Nanobody variants against the FDX-ACB domain of phenylalanine–tRNA ligase

The surface covered by this nanobody comprises a helix, neighbouring strands and their adjoining loops, with charged side chains set among nonpolar ones. It belongs to the FDX-ACB domain of the phenylalanine–tRNA ligase beta subunit of Rickettsia typhi. All structures and binding effects described here are predicted by computation, and none is measured.

Target sequence: SDFQANFRDYSFIVNQDHRVGEIISYINNFNKNLVKSVMLFDIYSGDKLPEGKKSISIKIELQADDRTLSETDLNAFSQDLVESISQKFQGTLR

Starting nanobody: QVQLVESGGGLVQPGGSLRLSCAASGFNFSKYAMNWVRQPPGKGLEWVSDISSNGKDTTYVDSVEGRFTIIRDNDKKMVYLQMTSLKTEDTAVYYCAKDVIKDDPGPEDHEGQGTQVTVSS

A model of the two together, with the target as the first chain:
Amino acid sequence: SDFQANFRDYSFIVNQDHRVGEIISYINNFNKNLVKSVMLFDIYSGDKLPEGKKSISIKIELQADDRTLSETDLNAFSQDLVESISQKFQGTLR
Amino acid sequence: QVQLVESGGGLVQPGGSLRLSCAASGFNFSKYAMNWVRQPPGKGLEWVSDISSNGKDTTYVDSVEGRFTIIRDNDKKMVYLQMTSLKTEDTAVYYCAKDVIKDDPGPEDHEGQGTQVTVSS
């Protein structure tokens, strides 16, 4: 694409039973038109989280083929992603 | 204290194969899913594959599916990554990781030093 890419960082708290690969695969397929890559920064499980929970920190590359994404587009994407992760994995944004 | 020791990397030609090993100690290995992640030169950390605690469910990033196989041996506390049909874009330092127990993650938060895989003609 000739249009500018945007990057957004997310940390989700999920149950330890959900494997990282399920979450990464889900996000890669969540919005194939906009999500170009997902990079993993960290997997955290420690005493700052409720027992049985882990935190997954990612950076998502967002890019459209036909325009530069606006802040409204990026915020809508973030809202949709957070809602989708909540419904699919009972995950919450950290 | 958690220790993960990666080995088995090396220099191979495109189309070649390698088997990476990860020896785990210092935690209840059979309770945790295990991951392989990699860092290509000059790039961020890329998740590659995971395997469930009992070894029955696996997932792979699309670019390696059908070429890499993750395997675990809970009796020996080992995780392996069997890599075949290697491509130059597979060049990276490979790390294994459990669900990491850290209060303040940073660039050295993968558990071991990793093992270098270089795929080059």
């Amino acid at each position: 694409s000739d249009f500018q890419a945007n990057f957004r960082d997310y940390s989700f708290i999920v149950n330890q039973d959900h494997r990282v690969g399920e979450i990464i695969s889900y996000i890669n397929n969540f919005n194939k038109n906009l999500v170009k890559s997902v990079m993993l920064f960290d997997i955290y499980s420690g005493d700052k989280l409720p027992e049985g929970k882990k935190s997954i920190s990612i950076k998502i590359e967002l890019q459209a083929d036909d325009r530069t994404l606006s802040e409204t587009d990026l915020n809508a994407f973030s809202q949709d992603l957070v809602e989708s992760i909540s419904q699919k994995f009972q995950g919450t944004l950290r | 204290q958690v220790q993960l020791v990666e080995s088995g990397g090396g220099l191979v030609q495109p189309g070649g194969s390698l088997r990476l090993s990860c020896a785990a100690s210092g935690f209840n290995f059979s309770k945790y899913a295990m991951n392989w992640v990699r860092q290509p030169p000059g790039k961020g950390l890329e998740w590659v594959s995971d395997i469930s605690s009992n070894g029955k469910d696996t997932t792979y990033v699309d670019s390696v599916e059908g070429r890499f196989t993750i395997i675990r041996d809970n009796d020996k506390k080992m995780v392996y990554l069997q890599m075949t049909s290697l491509k130059t874009e597979d060049t990276a330092v490979y790390y294994c990781a459990k669900d990491v127990i850290k209060d303040d993650p940073g660039p050295e938060d993968h558990e071991g030093q990793g093992t270098q895989v270089t795929v080059s003609s």

Numbering runs sequentially along each chain and follows no antibody convention. At the start, binder A33, D50 and T59 gather around target R19, and binder W47 rests on G21 and I24 of the target helix. Binder L45 pairs its backbone with that of target L40, while binder D99 forms a salt bridge with target K54. Each mutant carries one or more swaps in the binder and is compared with the baseline, the best design up to that point.

1. D50→A removes a carboxylate that lies against target R19, forms a salt bridge with it and accepts a hydrogen bond from the backbone of target G21. The swap is expected to hurt badly, and D50 stays. The mutant cannot be placed reliably on the target, probably because a methyl group satisfies neither the arginine's charge nor the backbone amide.

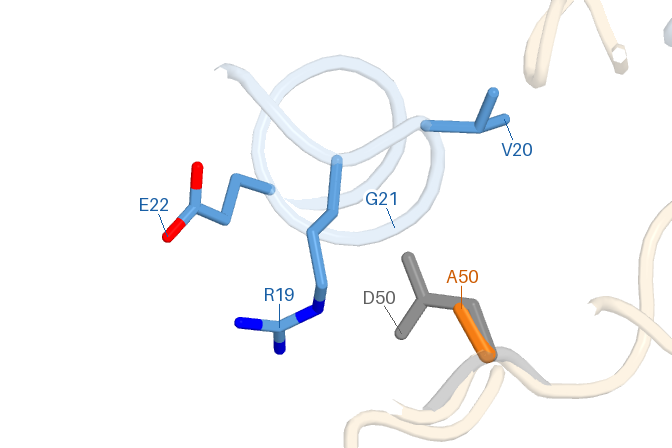
D50→A overlaid on the baseline pose, with the old side chain gray, the new one orange and target R19, V20, G21 and E22 blue. Only one of the repeated predictions is pictured each time, with dashes for its possible hydrogen bonds; only those that persist from model to model count as bonds in the text.

2. S52→Q lengthens a side chain that only grazes target R19. This is expected to hurt, so serine remains. No dependable binding pose emerges, which suggests that room beside the arginine is limited.

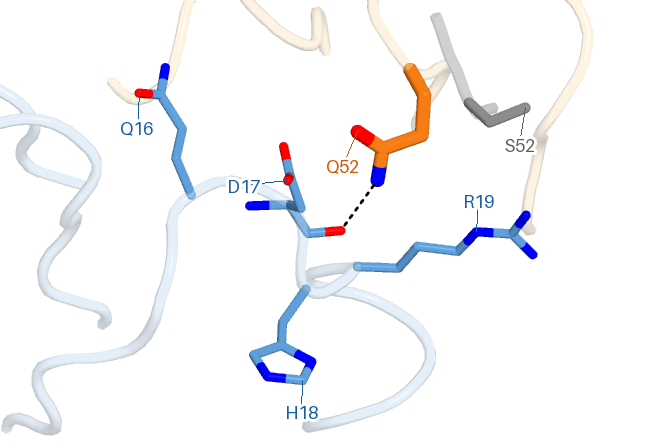
S52→Q beside target Q16, D17, H18 and R19.

3. D109→F puts an aromatic ring in place of an aspartate with no lasting target contact. It is expected to help, and the mutant becomes the baseline. F109 lies against target L40 and I43, and binder V100 gains contact with target S45. The ring probably buries nonpolar strand surface that a charged group cannot comfortably cover.

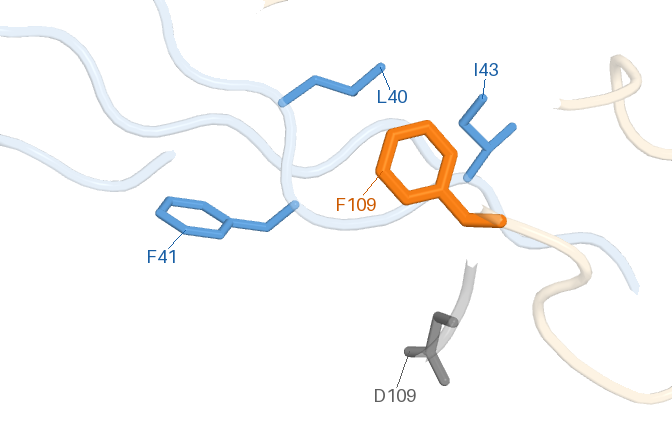
D109→F with target L40, F41 and I43.

4. T58→D adds a negative charge where threonine brushes target R19. Little change in binding is predicted, and the baseline stands. D58 finds no steady partner, and binder T59 loses its hydrogen bond to R19. Merely placing an acid near an arginine does not ensure a salt bridge.

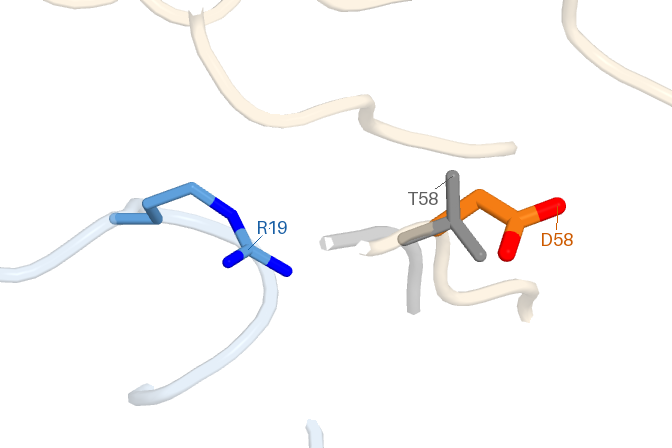
T58→D near target R19.

5. K102→D reverses the charge of a residue that touches target E51 and hydrogen-bonds through its backbone to target Q16. The swap is expected neither to help nor to hurt and is set aside. D102 keeps the backbone bond and adds a side-chain bond to Q16 but leaves E51, a trade that may come out even.

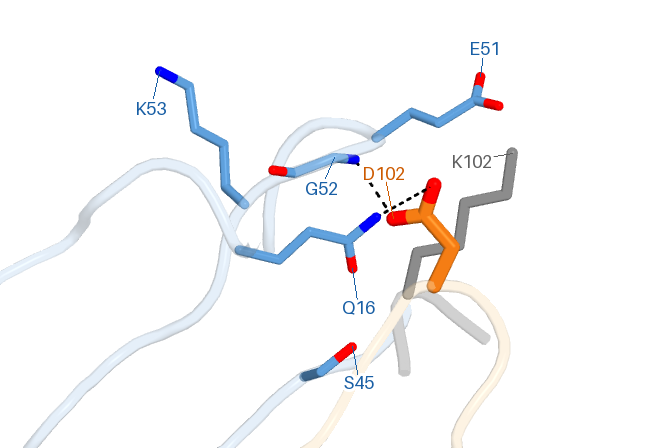
K102→D among target Q16, S45, E51, G52 and K53.

6. P107→S replaces a proline in faint contact with target I43. Serine is expected to help, and it joins the baseline. Its backbone hydrogen-bonds to target S45. Binder D99 now touches target V20 and bonds to its backbone, binder V100 exchanges target I43 for Q16, and binder T59 loses its bond to target R19. Removing the proline ring frees an amide and may let the loop settle more favorably.

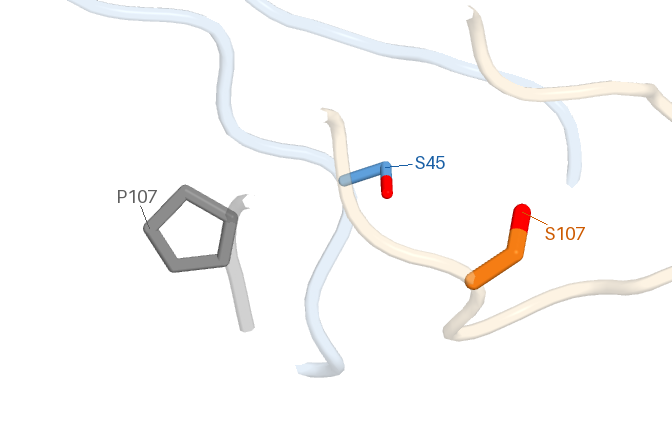
P107→S next to target S45.

7. E108→S shortens and neutralizes a residue that scarcely reaches target S45. Predicted binding is about the same, so the baseline keeps E108. The serine makes no steady contact, binder S107 loses its bond to S45, and binder D99 and F109 no longer rest on target V20. These contacts seem to count for little here.

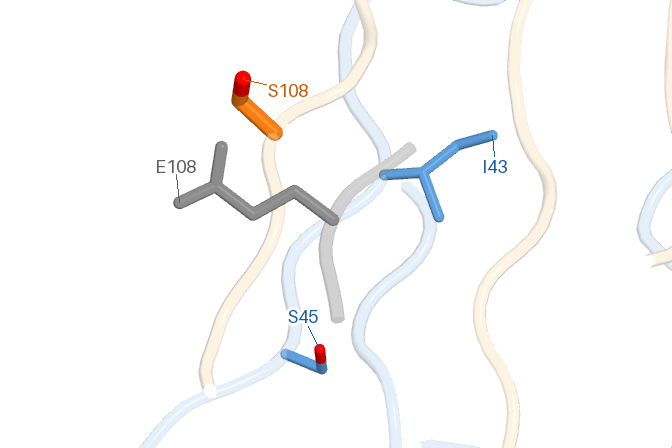
E108→S with target I43 and S45.

8. K102→D returns in the present baseline, where the lysine lies against target D17 in a salt bridge. Again the expected effect is neutral, and the swap is not kept. D102 bonds through its backbone to target Q16, and binder S107 and F109 pair with the backbones of target S45 and I43, respectively. These gains may offset the missing salt bridge and some lost packing by binder V100 and F109.

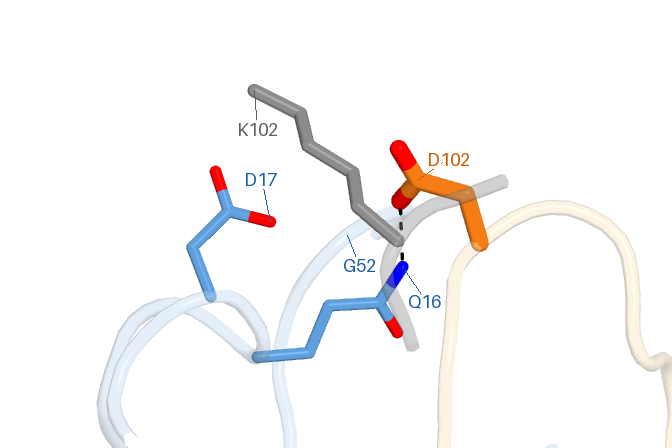
K102→D beside target Q16, D17 and G52.

9. T59→W places a bulky indole where threonine lightly touches target R19 and G21. It is expected to hurt severely and is dropped. The mutant has no trustworthy pose, plausibly because the ring is too large to fit against the helix.

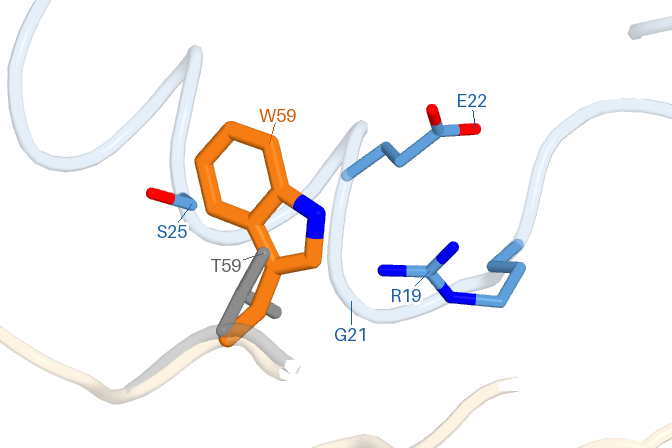
T59→W overlaid on the baseline pose, with target R19, G21, E22 and S25.

10. D99→W replaces the aspartate that pairs with target K54, touches target V20 and hydrogen-bonds to the V20 backbone. Tryptophan is expected to hurt greatly, and the baseline holds. No convincing complex is modelled. Either lost charge or added bulk could be responsible.

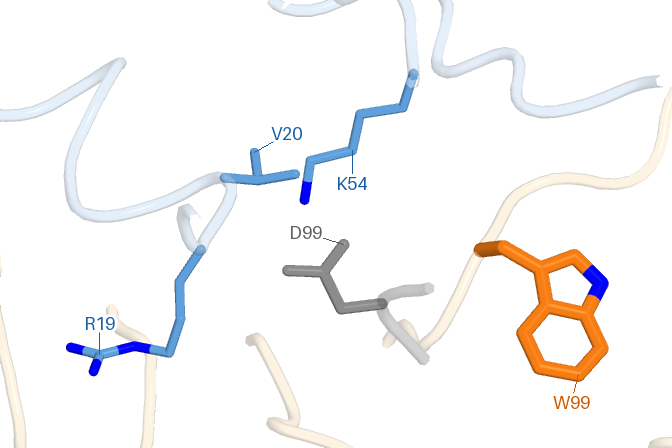
D99→W overlaid on the baseline pose, with target R19, V20 and K54.

11. D99→L offers target K54 and V20 a nonpolar side chain much closer to aspartate in shape. This too is expected to hurt badly, and D99 is retained. The pose is again uncertain. Because leucine adds little bulk, loss of the carboxylate is the likelier cause.

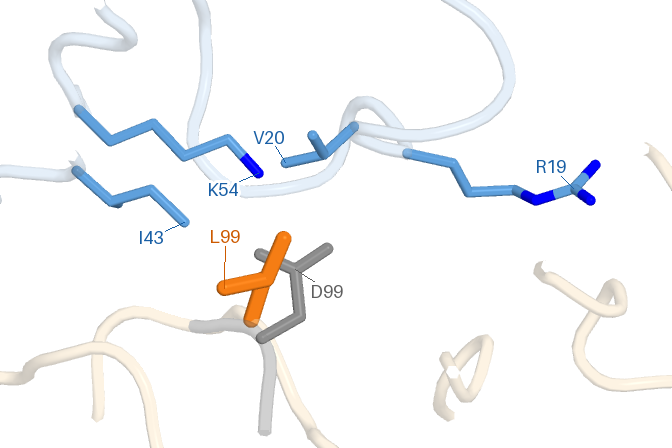
D99→L among target R19, V20, I43 and K54.

12. V100→Q exchanges a compact side chain, lodged against target Q16 and K54, for a longer polar one. The change is expected to hurt, so valine stays. Q100 still touches Q16 but leaves K54, and binder D99 loses its packing with target V20. Valine probably suits the hydrocarbon stem of the lysine better.

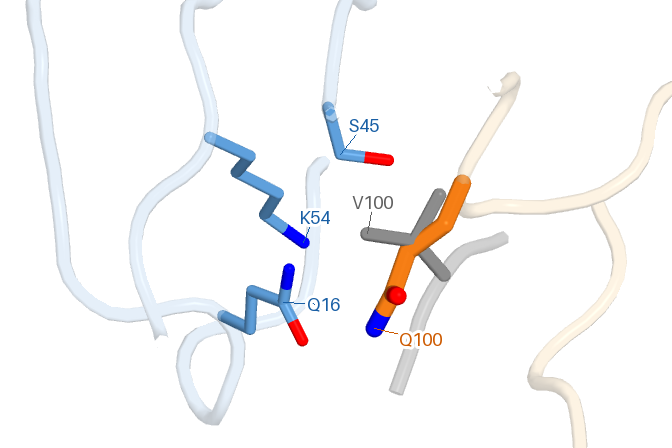
V100→Q with target Q16, S45 and K54.

13. I101→N, K102→E and E108→S come together. Beforehand, I101 grazes target Q16, K102 forms a salt bridge with target D17, and E108 skims target S45. The combination is expected to help, and all three enter the baseline. N101 and E102 both rest on Q16 and bond through their backbones to S45. E102 also bonds to the backbone of target G52, despite the like charge of target E51 nearby. Binder S108 and G106 pair with the backbones of target I43 and S45, respectively. Binder T59 regains its bond to target R19 and binder V100 shifts from Q16 to I43, while binder D99 releases target V20. The loop appears to fit the strand more closely, but no single swap can take the credit, and E108→S alone is predicted to be neutral.

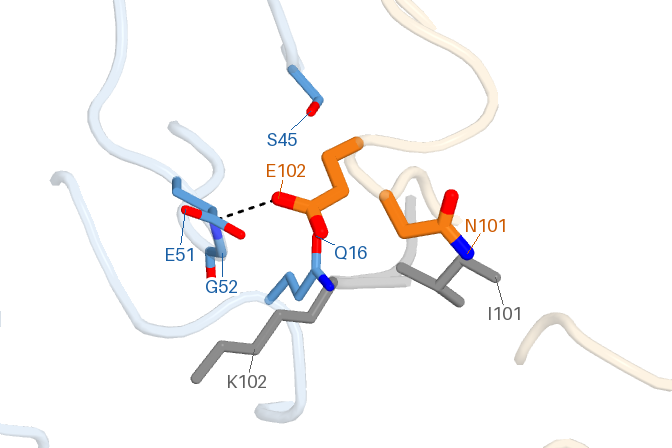
I101→N and K102→E with target Q16, S45, E51 and G52.

14. A33→E, S52→F and S108→I enlarge three small residues. A33 rests on target R19, S52 just reaches it, and S108 shares a backbone hydrogen bond with target I43. Together the swaps are expected to hurt severely, and none is kept. The new residues make much the same contacts, although binder D50 no longer packs against R19. Crowding around the arginine is possible, but the contacts neither explain so large an effect nor identify the swap responsible.

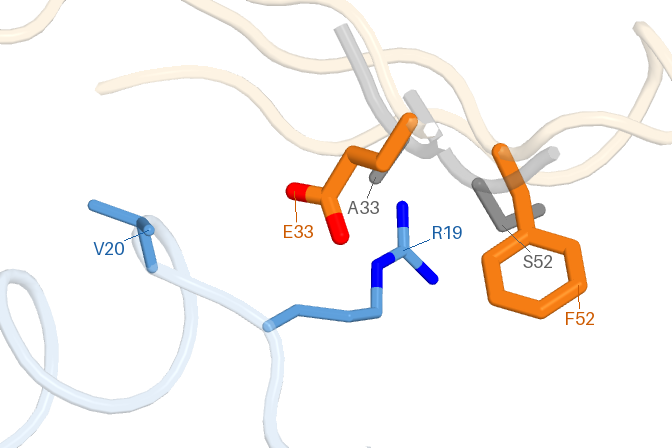
A33→E and S52→F beside target R19 and V20.

15. N35→I substitutes a branched hydrocarbon for an amide at the fringe of target V20 and G21. Isoleucine is expected to help and is carried forward. It packs against V20 with no other change in contacts, so the gain probably comes from giving that valine a nonpolar neighbour.

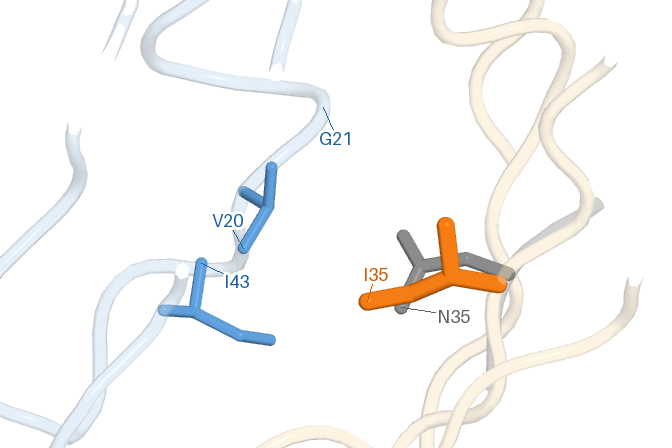
N35→I with target V20, G21 and I43.

16. T59→N, N101→Y and F109→M alter separate parts of the interface. T59 bonds to target R19 and touches target G21, N101 engages target Q16 and S45, and F109 covers target L40, F41 and I43. No appreciable change in binding is expected, and the baseline stands. N59 reproduces the threonine's contacts, Y101 keeps Q16 but loses the bond to S45, and M109 covers the same patch plus target D42. Each may be an adequate substitute, though opposing effects could also cancel.

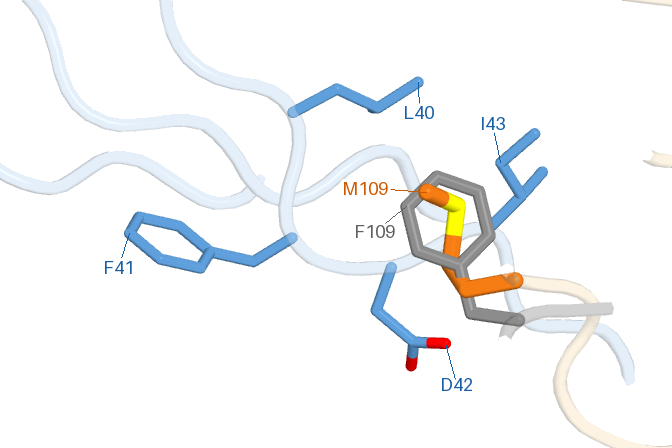
F109→M against target L40, F41, D42 and I43.

17. D99→E keeps the charge of the residue paired with target K54 and adds a methylene group. The swap is expected to hurt greatly, so aspartate remains. E99 preserves the salt bridge, touches target R19 and V20, and bonds to the V20 backbone, while binder S52 also settles against R19. However, binder I35 loses its packing with V20, and binder V100 with K54. The longer acid may displace its neighbours. Taken with the tryptophan and leucine mutants, this suggests that both charge and length matter here.

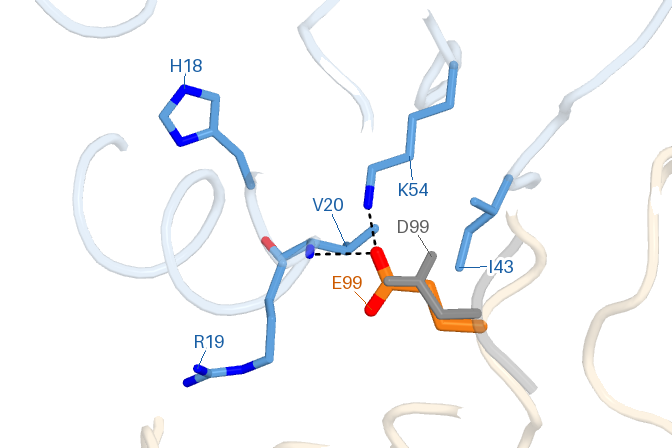
D99→E among target H18, R19, V20, I43 and K54.

The best design is mutant 15, which carries N35→I, I101→N, K102→E, P107→S, E108→S and D109→F. It is predicted to bind far better than the starting nanobody, and its interface is modelled with confidence.

Final nanobody: QVQLVESGGGLVQPGGSLRLSCAASGFNFSKYAMIWVRQPPGKGLEWVSDISSNGKDTTYVDSVEGRFTIIRDNDKKMVYLQMTSLKTEDTAVYYCAKDVNEDDPGSSFHEGQGTQVTVSS

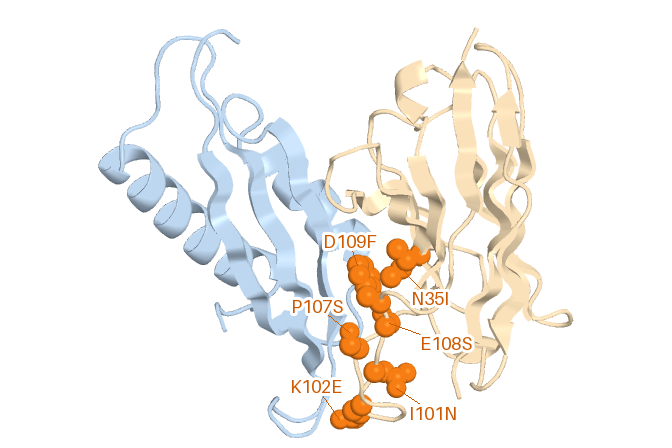
The whole final complex, with the target pale blue, the binder pale orange and the side chains that differ from the start as orange spheres.

Against this target, the predictions favor aspartates at binder positions 50 and 99, facing target R19 and K54. They also favor nonpolar side chains of suitable size: isoleucine at 35 against target V20, valine at 100 against target I43, Y44, S45 and K54, and phenylalanine, or possibly methionine, at 109 over target L40, F41 and I43. Binder L45 and W47 make the same contacts in the final model as at the start, although no mutant tests them.

Along target Q16, I43 and S45, the preferred binder loop offers backbone hydrogen bonds, with serine in place of proline at 107 and with N101, E102 and S108 as a set. The predictions disfavor removing either aspartate, lengthening D99, putting glutamine at 100, or crowding target R19 with large side chains at binder positions 52 and 59.